# Side-chain preferences of a minibinder against a Kandleria vitulina sensory transduction regulator

A phenylalanine lies among the strands that form much of the binding site on the target, a sensory transduction regulator from Kandleria vitulina. Variants of a 66-residue minibinder, which met these strands and nearby loops with two helices, were ranked against it. All structures and binding effects described here were predicted by computation, and none was measured.

Target sequence, possibly one domain of the protein: MKQDIIQSLTSFLTDVSIHYQKKDNIIHFPFYIEGKINEGATFIHVSEESYIVETGLPIEVHPEAFDLLTEFFIKINEKSEYGYFQLNEETHLISYIIKVNVHNTSLPRKVIEHSLLLPIEIYGAYGFANAIYYLLSNILTVDEALDFVRRDH

Starting binder sequence: MSLKKRRNIKKWGIYLELAINEYEEAAEDFAKARDGKKIEEAGKPLARTKRALEANIRVFIRVLKS

Predicted complex (target, then binder):
């Protein structure tokens, strides 16, 4: 099961020409987007019947901003259908988390594509990386950042 | 040491190992470059992977201290 999930994920990455590294049950690749924070990294954690896609930005959040980001993420996550933002106060890092459960069925390619690409689109095309940058820079309030990411794309 | 901390140490140790591998590959590619265009093209991944490695070292130390 775990090796079949790994093979499906790595086959997809190869097919779309994404260069990845793998160590144990973790698959890793960088990504690039437009904006103030223009790069990030994806880590896929594969288990026996599931995988978790952790998509992060290369920023370390100062503890002074923890409450601000937590407020923003709580309000965004309330309406999220597939994944959620997480601030890890131990590492000071931001991640967007999607968990995919695989229950003895084949893992559809569209599910893989969505779980790996949607977080990148959220950060880039939907403006979440810029909104986070503006929040941490004190350019936008939480309400203004919410308006910023809720605009039409 | 808690189970949560033990899991974090293992996770971030793997992330650090991946960052080391990516930096080593970029450094090898840079060392093979022989003309100005190839040197410039290899320099960008080298700089990026170095930043990522340095960040992973900082995070790993933070995890160990937590």
């Amino acid at each position: 099961m775990k090796q079949d999930i790994i093979q499906s994920l790595t086959s997809f990455l190869t097919d779309v020409s994404i260069h990845y590294q793998k160590k144990d049950n973790i698959i890793h690749f960088p990504f690039y987007i437009e904006g103030k924070i223009n790069e990030g990294a994806t880590f896929i954690h594969v288990s026996e019947e599931s995988y978790i896609v952790e998509t992060g930005l290369p920023i370390e959040v100062h503890p002074e901003a923890f409450d601000l980001l937590t407020e923003f993420f709580i309000k965004i996550n309330e309406k999220s259908e597939y994944g959620y933002f997480q601030l890890n106060e131990e590492t000071h890092l931001i991640s967007y988390i999607i968990k995919v459960n695989v229950h003895n069925t084949s893992l559809p390619r569209k599910v893989i594509e969505h779980s790996l690409l949607l977080p990148i689109e959220i950060y880039g095309a939907y403006g979440f990386a810029n909104a986070i940058y503006y929040l941490l820079s004190n350019i936008l309030t939480v309400d203004e950042a919410l308006d910023f990411v809720r605009r039409d794309h | 040491m808690s189970l949560k901390k033990r899991r974090n140490i293992k996770k971030w140790g793997i992330y650090l190992e991946l960052a080391i591998n990516e930096y080593e590959e970029a450094a090898e590619d840079f060392a093979k470059a022989r003309d100005g265009k190839k040197i410039e093209e290899a320099g960008k991944p080298l700089a990026r992977t170095k930043r990522a490695l340095e960040a992973n070292i900082r995070v790993f130390i933070r995890v160990l201290k937590s």

Each candidate carried one swap in the binder and was compared with the baseline, the best design up to that point.

## The target's Glu60 loop and strand face

A55S added a hydroxyl to Ala55 of helix 2, which only grazed target Glu60. Against the baseline, this candidate was predicted to bind more weakly. It could not be placed reliably, but a polar group may have been costly to shield from water here.

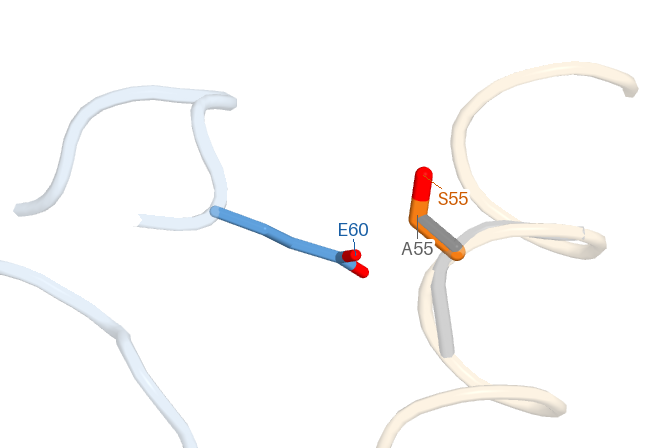
A55S overlaid on the baseline pose near Glu60, with the old side chain gray, the new one orange and target residues blue. Here and below, any dashes link polar atoms that lie close in one sampled model; the description keeps to bonds found in a majority of the models.

E17V replaced Glu17 of helix 1, which lay against target Lys23 and formed a salt bridge with it. The candidate's modelled hold was looser than the baseline's. Its contacts were uncertain, though valine cannot pair with a charge and tends to suit helices poorly.

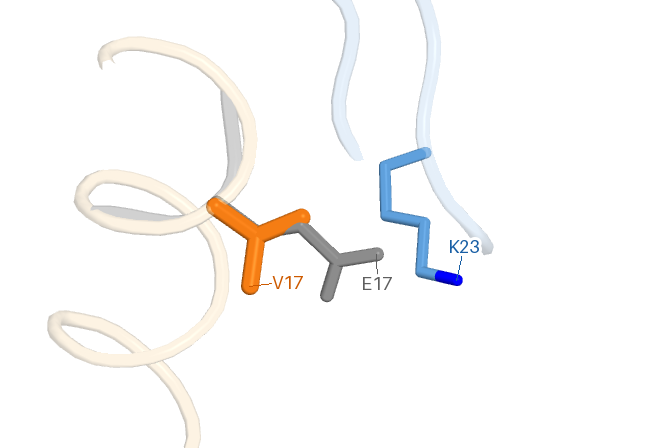
E17V overlaid on the baseline pose beside target Lys23.

Y15W enlarged Tyr15 of helix 1, which rested on target Ile26, Phe43 and His45 and hydrogen-bonded to His45 and Glu54. With this swap, predicted affinity fell. No dependable pose emerged; the indole lacks tyrosine's hydroxyl and may also have been too broad.

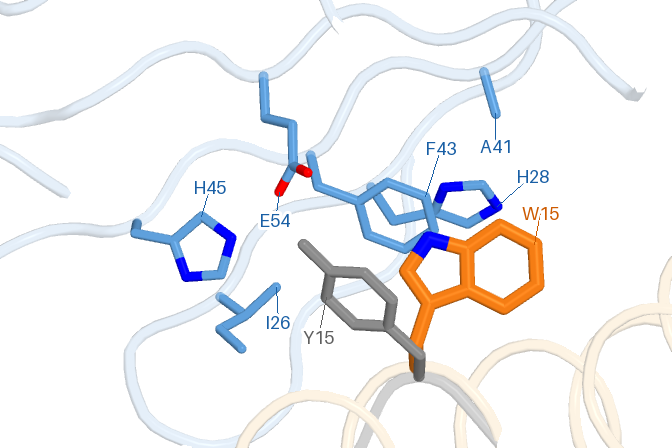
Y15W overlaid on the baseline pose among target Ile26, Phe43, His45 and Glu54.

R58H shortened Arg58 of helix 2, a salt-bridge partner of target Glu60. The swap appeared to leave computed affinity lower. The binding geometry was unresolved, but a short, mostly neutral histidine would be unlikely to preserve the charge pair.

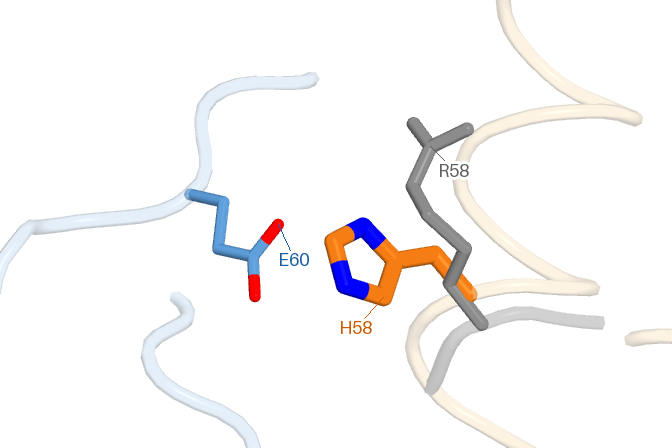
R58H beside target Glu60.

## Around target Tyr32 and Glu90

R48I altered Arg48 of helix 2, which leaned on target Pro30 and Tyr32 and hydrogen-bonded to the latter. It was predicted to impair binding. No trustworthy arrangement was found, and isoleucine presumably lacked both the reach and the polar end used by arginine.

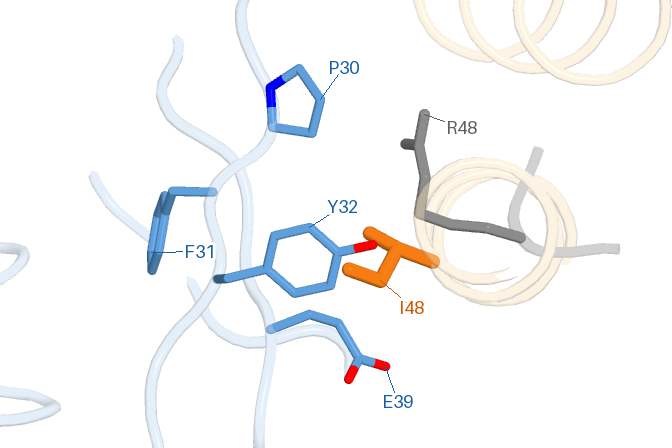
R48I near target Pro30, Tyr32 and Glu39.

N8Y put a ring in place of Asn8 on helix 1, which hydrogen-bonded to target Glu90. Relative to the baseline, modelled binding was weaker, and the starting design remained in place. The new contacts were unclear, although tyrosine may have been too bulky beside this loop.

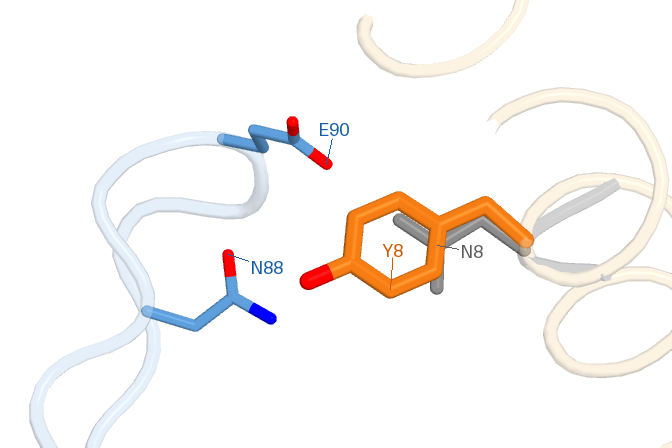
N8Y overlaid on the baseline pose near target Asn88 and Glu90.

## Helix 1 along the target's strands

L18F exchanged Leu18 of helix 1, which touched target Gln21 and Lys23, for phenylalanine. The predicted hold on the target was far firmer, and this candidate became the baseline.

Phe18 packed against target Gln21, Lys22, Lys23, Ile26, His28 and Phe43, with a backbone hydrogen bond to Gln21. The broad ring probably covered strand surface that leucine had left open. Elsewhere, binder Lys10 gained a salt bridge to target Asp24, and binder Asn21 and Ser66 gained hydrogen bonds to target Gln21 and Glu90, respectively. Binder Glu22 stopped packing against target Gln21, and binder Arg51 lost its salt bridge to target Glu39.

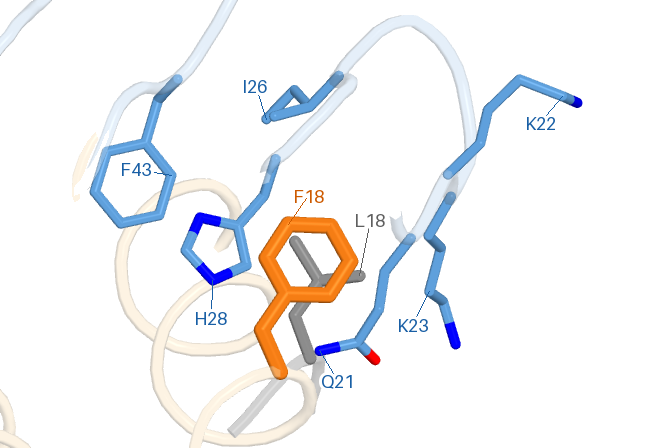
L18F among target Gln21, Lys22, Lys23, Ile26, His28 and Phe43.

Y15E put an acid in place of Tyr15, still seated by target Ile26, Phe43, His45 and Glu54. Computed affinity fell steeply. The candidate had no reliable placement; glutamate likely gave up the ring's packing while bringing a like charge toward target Glu54.

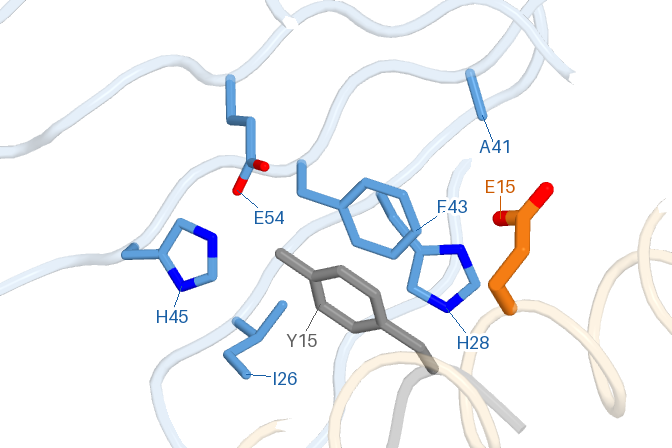
Y15E among target Ile26, Phe43, His45 and Glu54.

## The helix 2 arginines and the middle of helix 1

R62D reversed the charge of Arg62 on helix 2, which paired with target Glu60, hydrogen-bonded to the backbone of target Thr91 and lay against target His92. The swap left predicted affinity far lower. Although the pose was uncertain, aspartate would be expected to repel Glu60 and could not donate the hydrogen bond.

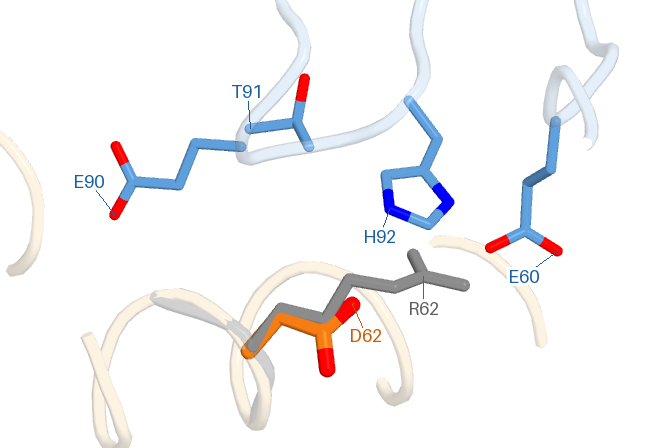
R62D overlaid on the baseline pose near target Glu60, Thr91 and His92.

Y15W was tried again, now alongside Phe18, replacing the tyrosine that hydrogen-bonded to target His45 and Glu54. It was computed to impair binding severely. Again no credible pose resulted, suggesting that better packing nearby had not relaxed the need for tyrosine's shape and hydroxyl.

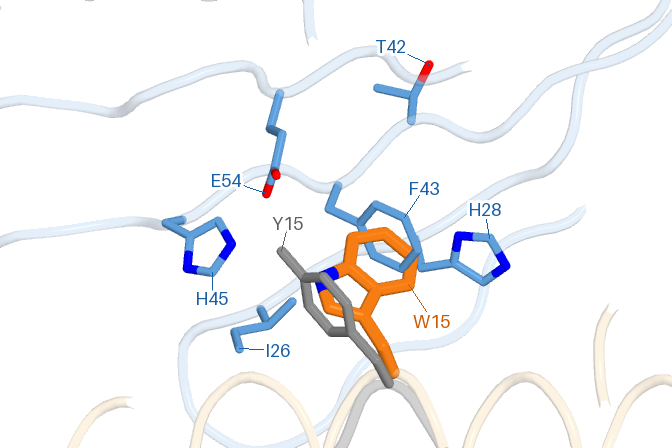
Y15W overlaid on the baseline pose by target Ile26, His28, Phe43, His45 and Glu54.

R58A cut Arg58, still paired with target Glu60, back to a methyl group. Versus the baseline, the candidate was predicted to bind far more weakly. Its contacts could not be assigned, but as with histidine, loss of the salt bridge was the simplest explanation.

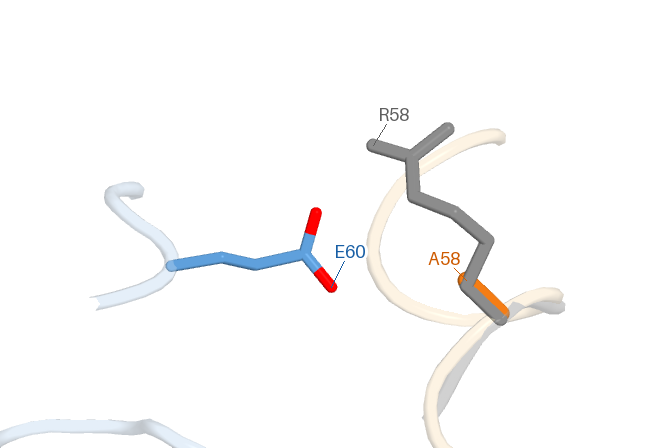
R58A overlaid on the baseline pose beside target Glu60.

I14H placed a polar ring at Ile14 of helix 1, which nestled against target Lys23, Asp24 and Ile26. The modelled hold was much looser than the baseline's. No clear pose was obtained; histidine may have matched the nonpolar surface of Ile26 and the Lys23 stem poorly.

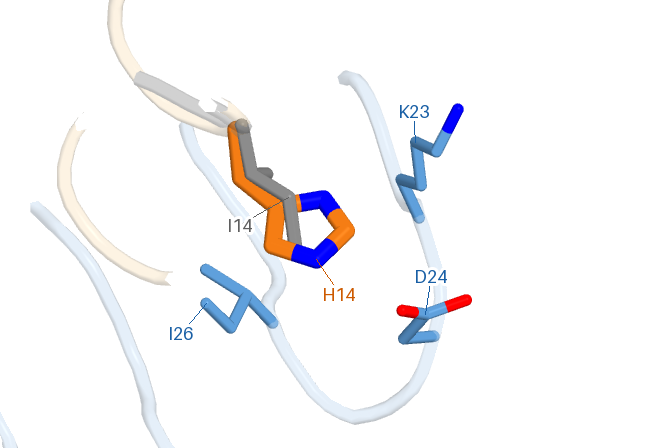
I14H overlaid on the baseline pose near target Lys23, Asp24 and Ile26.

F18S removed the Phe18 ring, which reached from target Gln21 across to Ile26, His28 and Phe43. With serine there, predicted affinity dropped sharply, and the L18F design stayed the baseline. The candidate's position was poorly defined, but so small a side chain presumably left the patch uncovered.

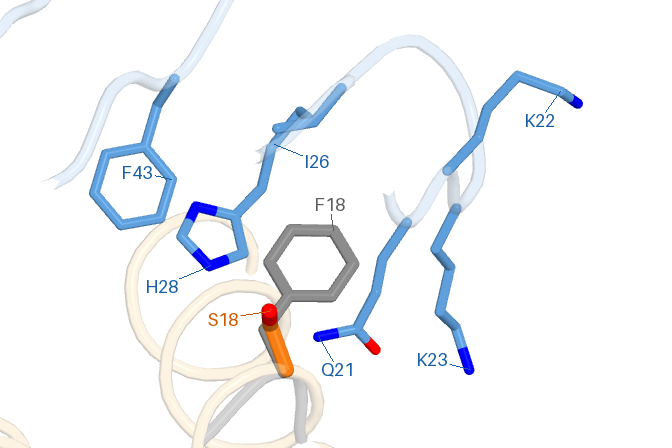
F18S overlaid on the baseline pose among target Gln21, Lys23, Ile26, His28 and Phe43.

## The target surfaces around Leu93 and His28

W12Y reduced the ring of Trp12 on helix 1, which contacted target Thr91 and Leu93. The swap appeared to leave computed affinity higher, and L18F+W12Y became the baseline. Tyr12 kept the contact with Thr91 but not Leu93, while binder Asn8 regained a hydrogen bond to target Glu90. The smaller ring may have let the helix settle against the loop, though the contacts did not fully explain the gain.

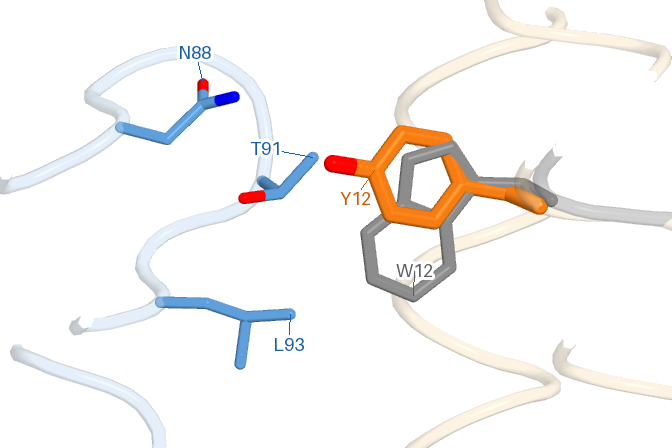
W12Y near target Asn88, Thr91 and Leu93.

F18N substituted a small amide for Phe18 on the patch that included target Ile26, His28 and Phe43. It was predicted to weaken binding greatly. No pose could be trusted, and asparagine, like serine, was probably too small and polar to replace the ring.

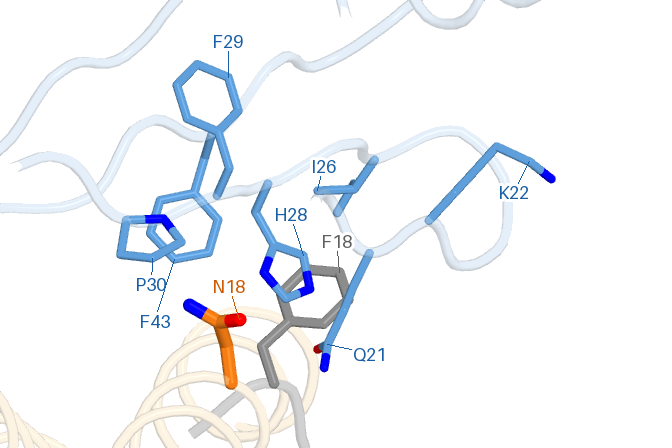
F18N among target Gln21, Lys22, Ile26, His28 and Phe43.

A55F placed a ring at Ala55 of helix 2, which scarcely reached target Glu60. Compared with the baseline, the candidate was predicted to bind more tightly, and the swap was carried forward.

Phe55 lay against target Pro58, Ile59, Glu60 and Leu93, and binder Tyr12 now reached Leu93 too. Binder Asn8 lost its hydrogen bond to target Glu90, and binder Ile14 and Arg48 lost packing against target Asp24 and Glu39, respectively. Together with the serine result, this suggested a largely nonpolar space that alanine had left unfilled.

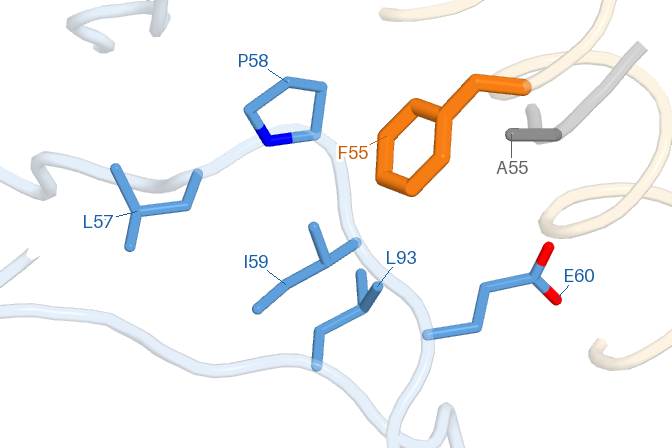
A55F among target Pro58, Ile59, Glu60 and Leu93.

F18V set a small hydrophobic residue in place of Phe18, which spanned target Gln21 to Lys23, Ile26, His28 and Phe43. Judged against the baseline, the computed hold was far looser. Val18 touched only target His28. Binder Lys10, Ile14 and Tyr15 lost contacts with target Asp24, Lys23 and Ile26, respectively, while binder Lys4 gained one with target Glu90, as did binder Glu22 and Glu25 with target Gln21. Hydrophobicity alone seemed insufficient, and the ring's size may also have helped seat its neighbours.

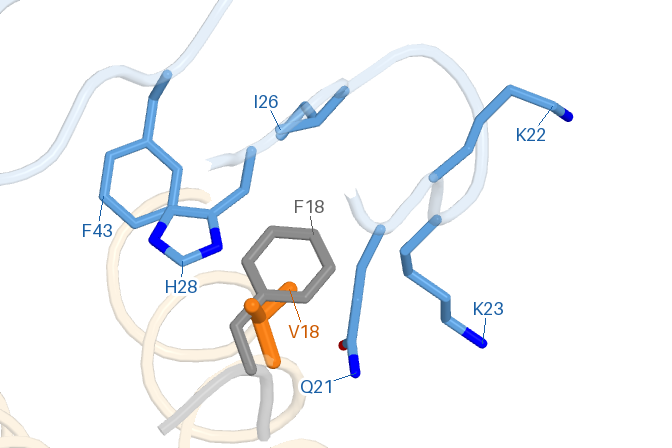
F18V among target Gln21, Lys23, Ile26, His28 and Phe43.

## The whole interface

The best design overall was L18F+W12Y+A55F. It was predicted to bind far better than the starting design, and its interface was modelled with confidence.

Final binder sequence: MSLKKRRNIKKYGIYLEFAINEYEEAAEDFAKARDGKKIEEAGKPLARTKRALEFNIRVFIRVLKS

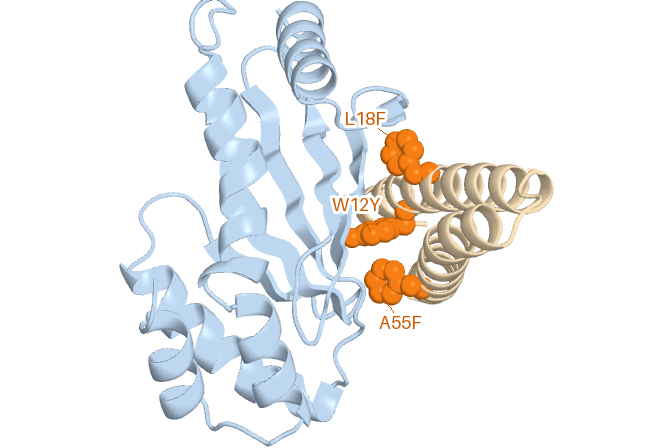
The final complex, with the target pale blue, the binder pale orange and the side chains changed by L18F+W12Y+A55F as orange spheres.

On binder helix 1, the predictions favored aromatic rings laid across the target's strands: phenylalanine at position 18 for broad packing, and tyrosine at 15 for both packing and hydrogen bonds to target His45 and Glu54. Beside target Lys23, they favored a nonpolar Ile14 and an acidic Glu17. At binder position 12, tyrosine was preferred to tryptophan, so a larger ring was not always an advantage.

On helix 2, they favored phenylalanine at 55 against target Pro58, Ile59 and Leu93, arginines at 58 and 62 around target Glu60, and arginine at 48 against target Tyr32. They disfavored small side chains at binder position 18, tryptophan or an acid at 15, histidine at 14, serine at 55, tyrosine at 8, and swaps that removed the charge pairs with target Lys23 or Glu60.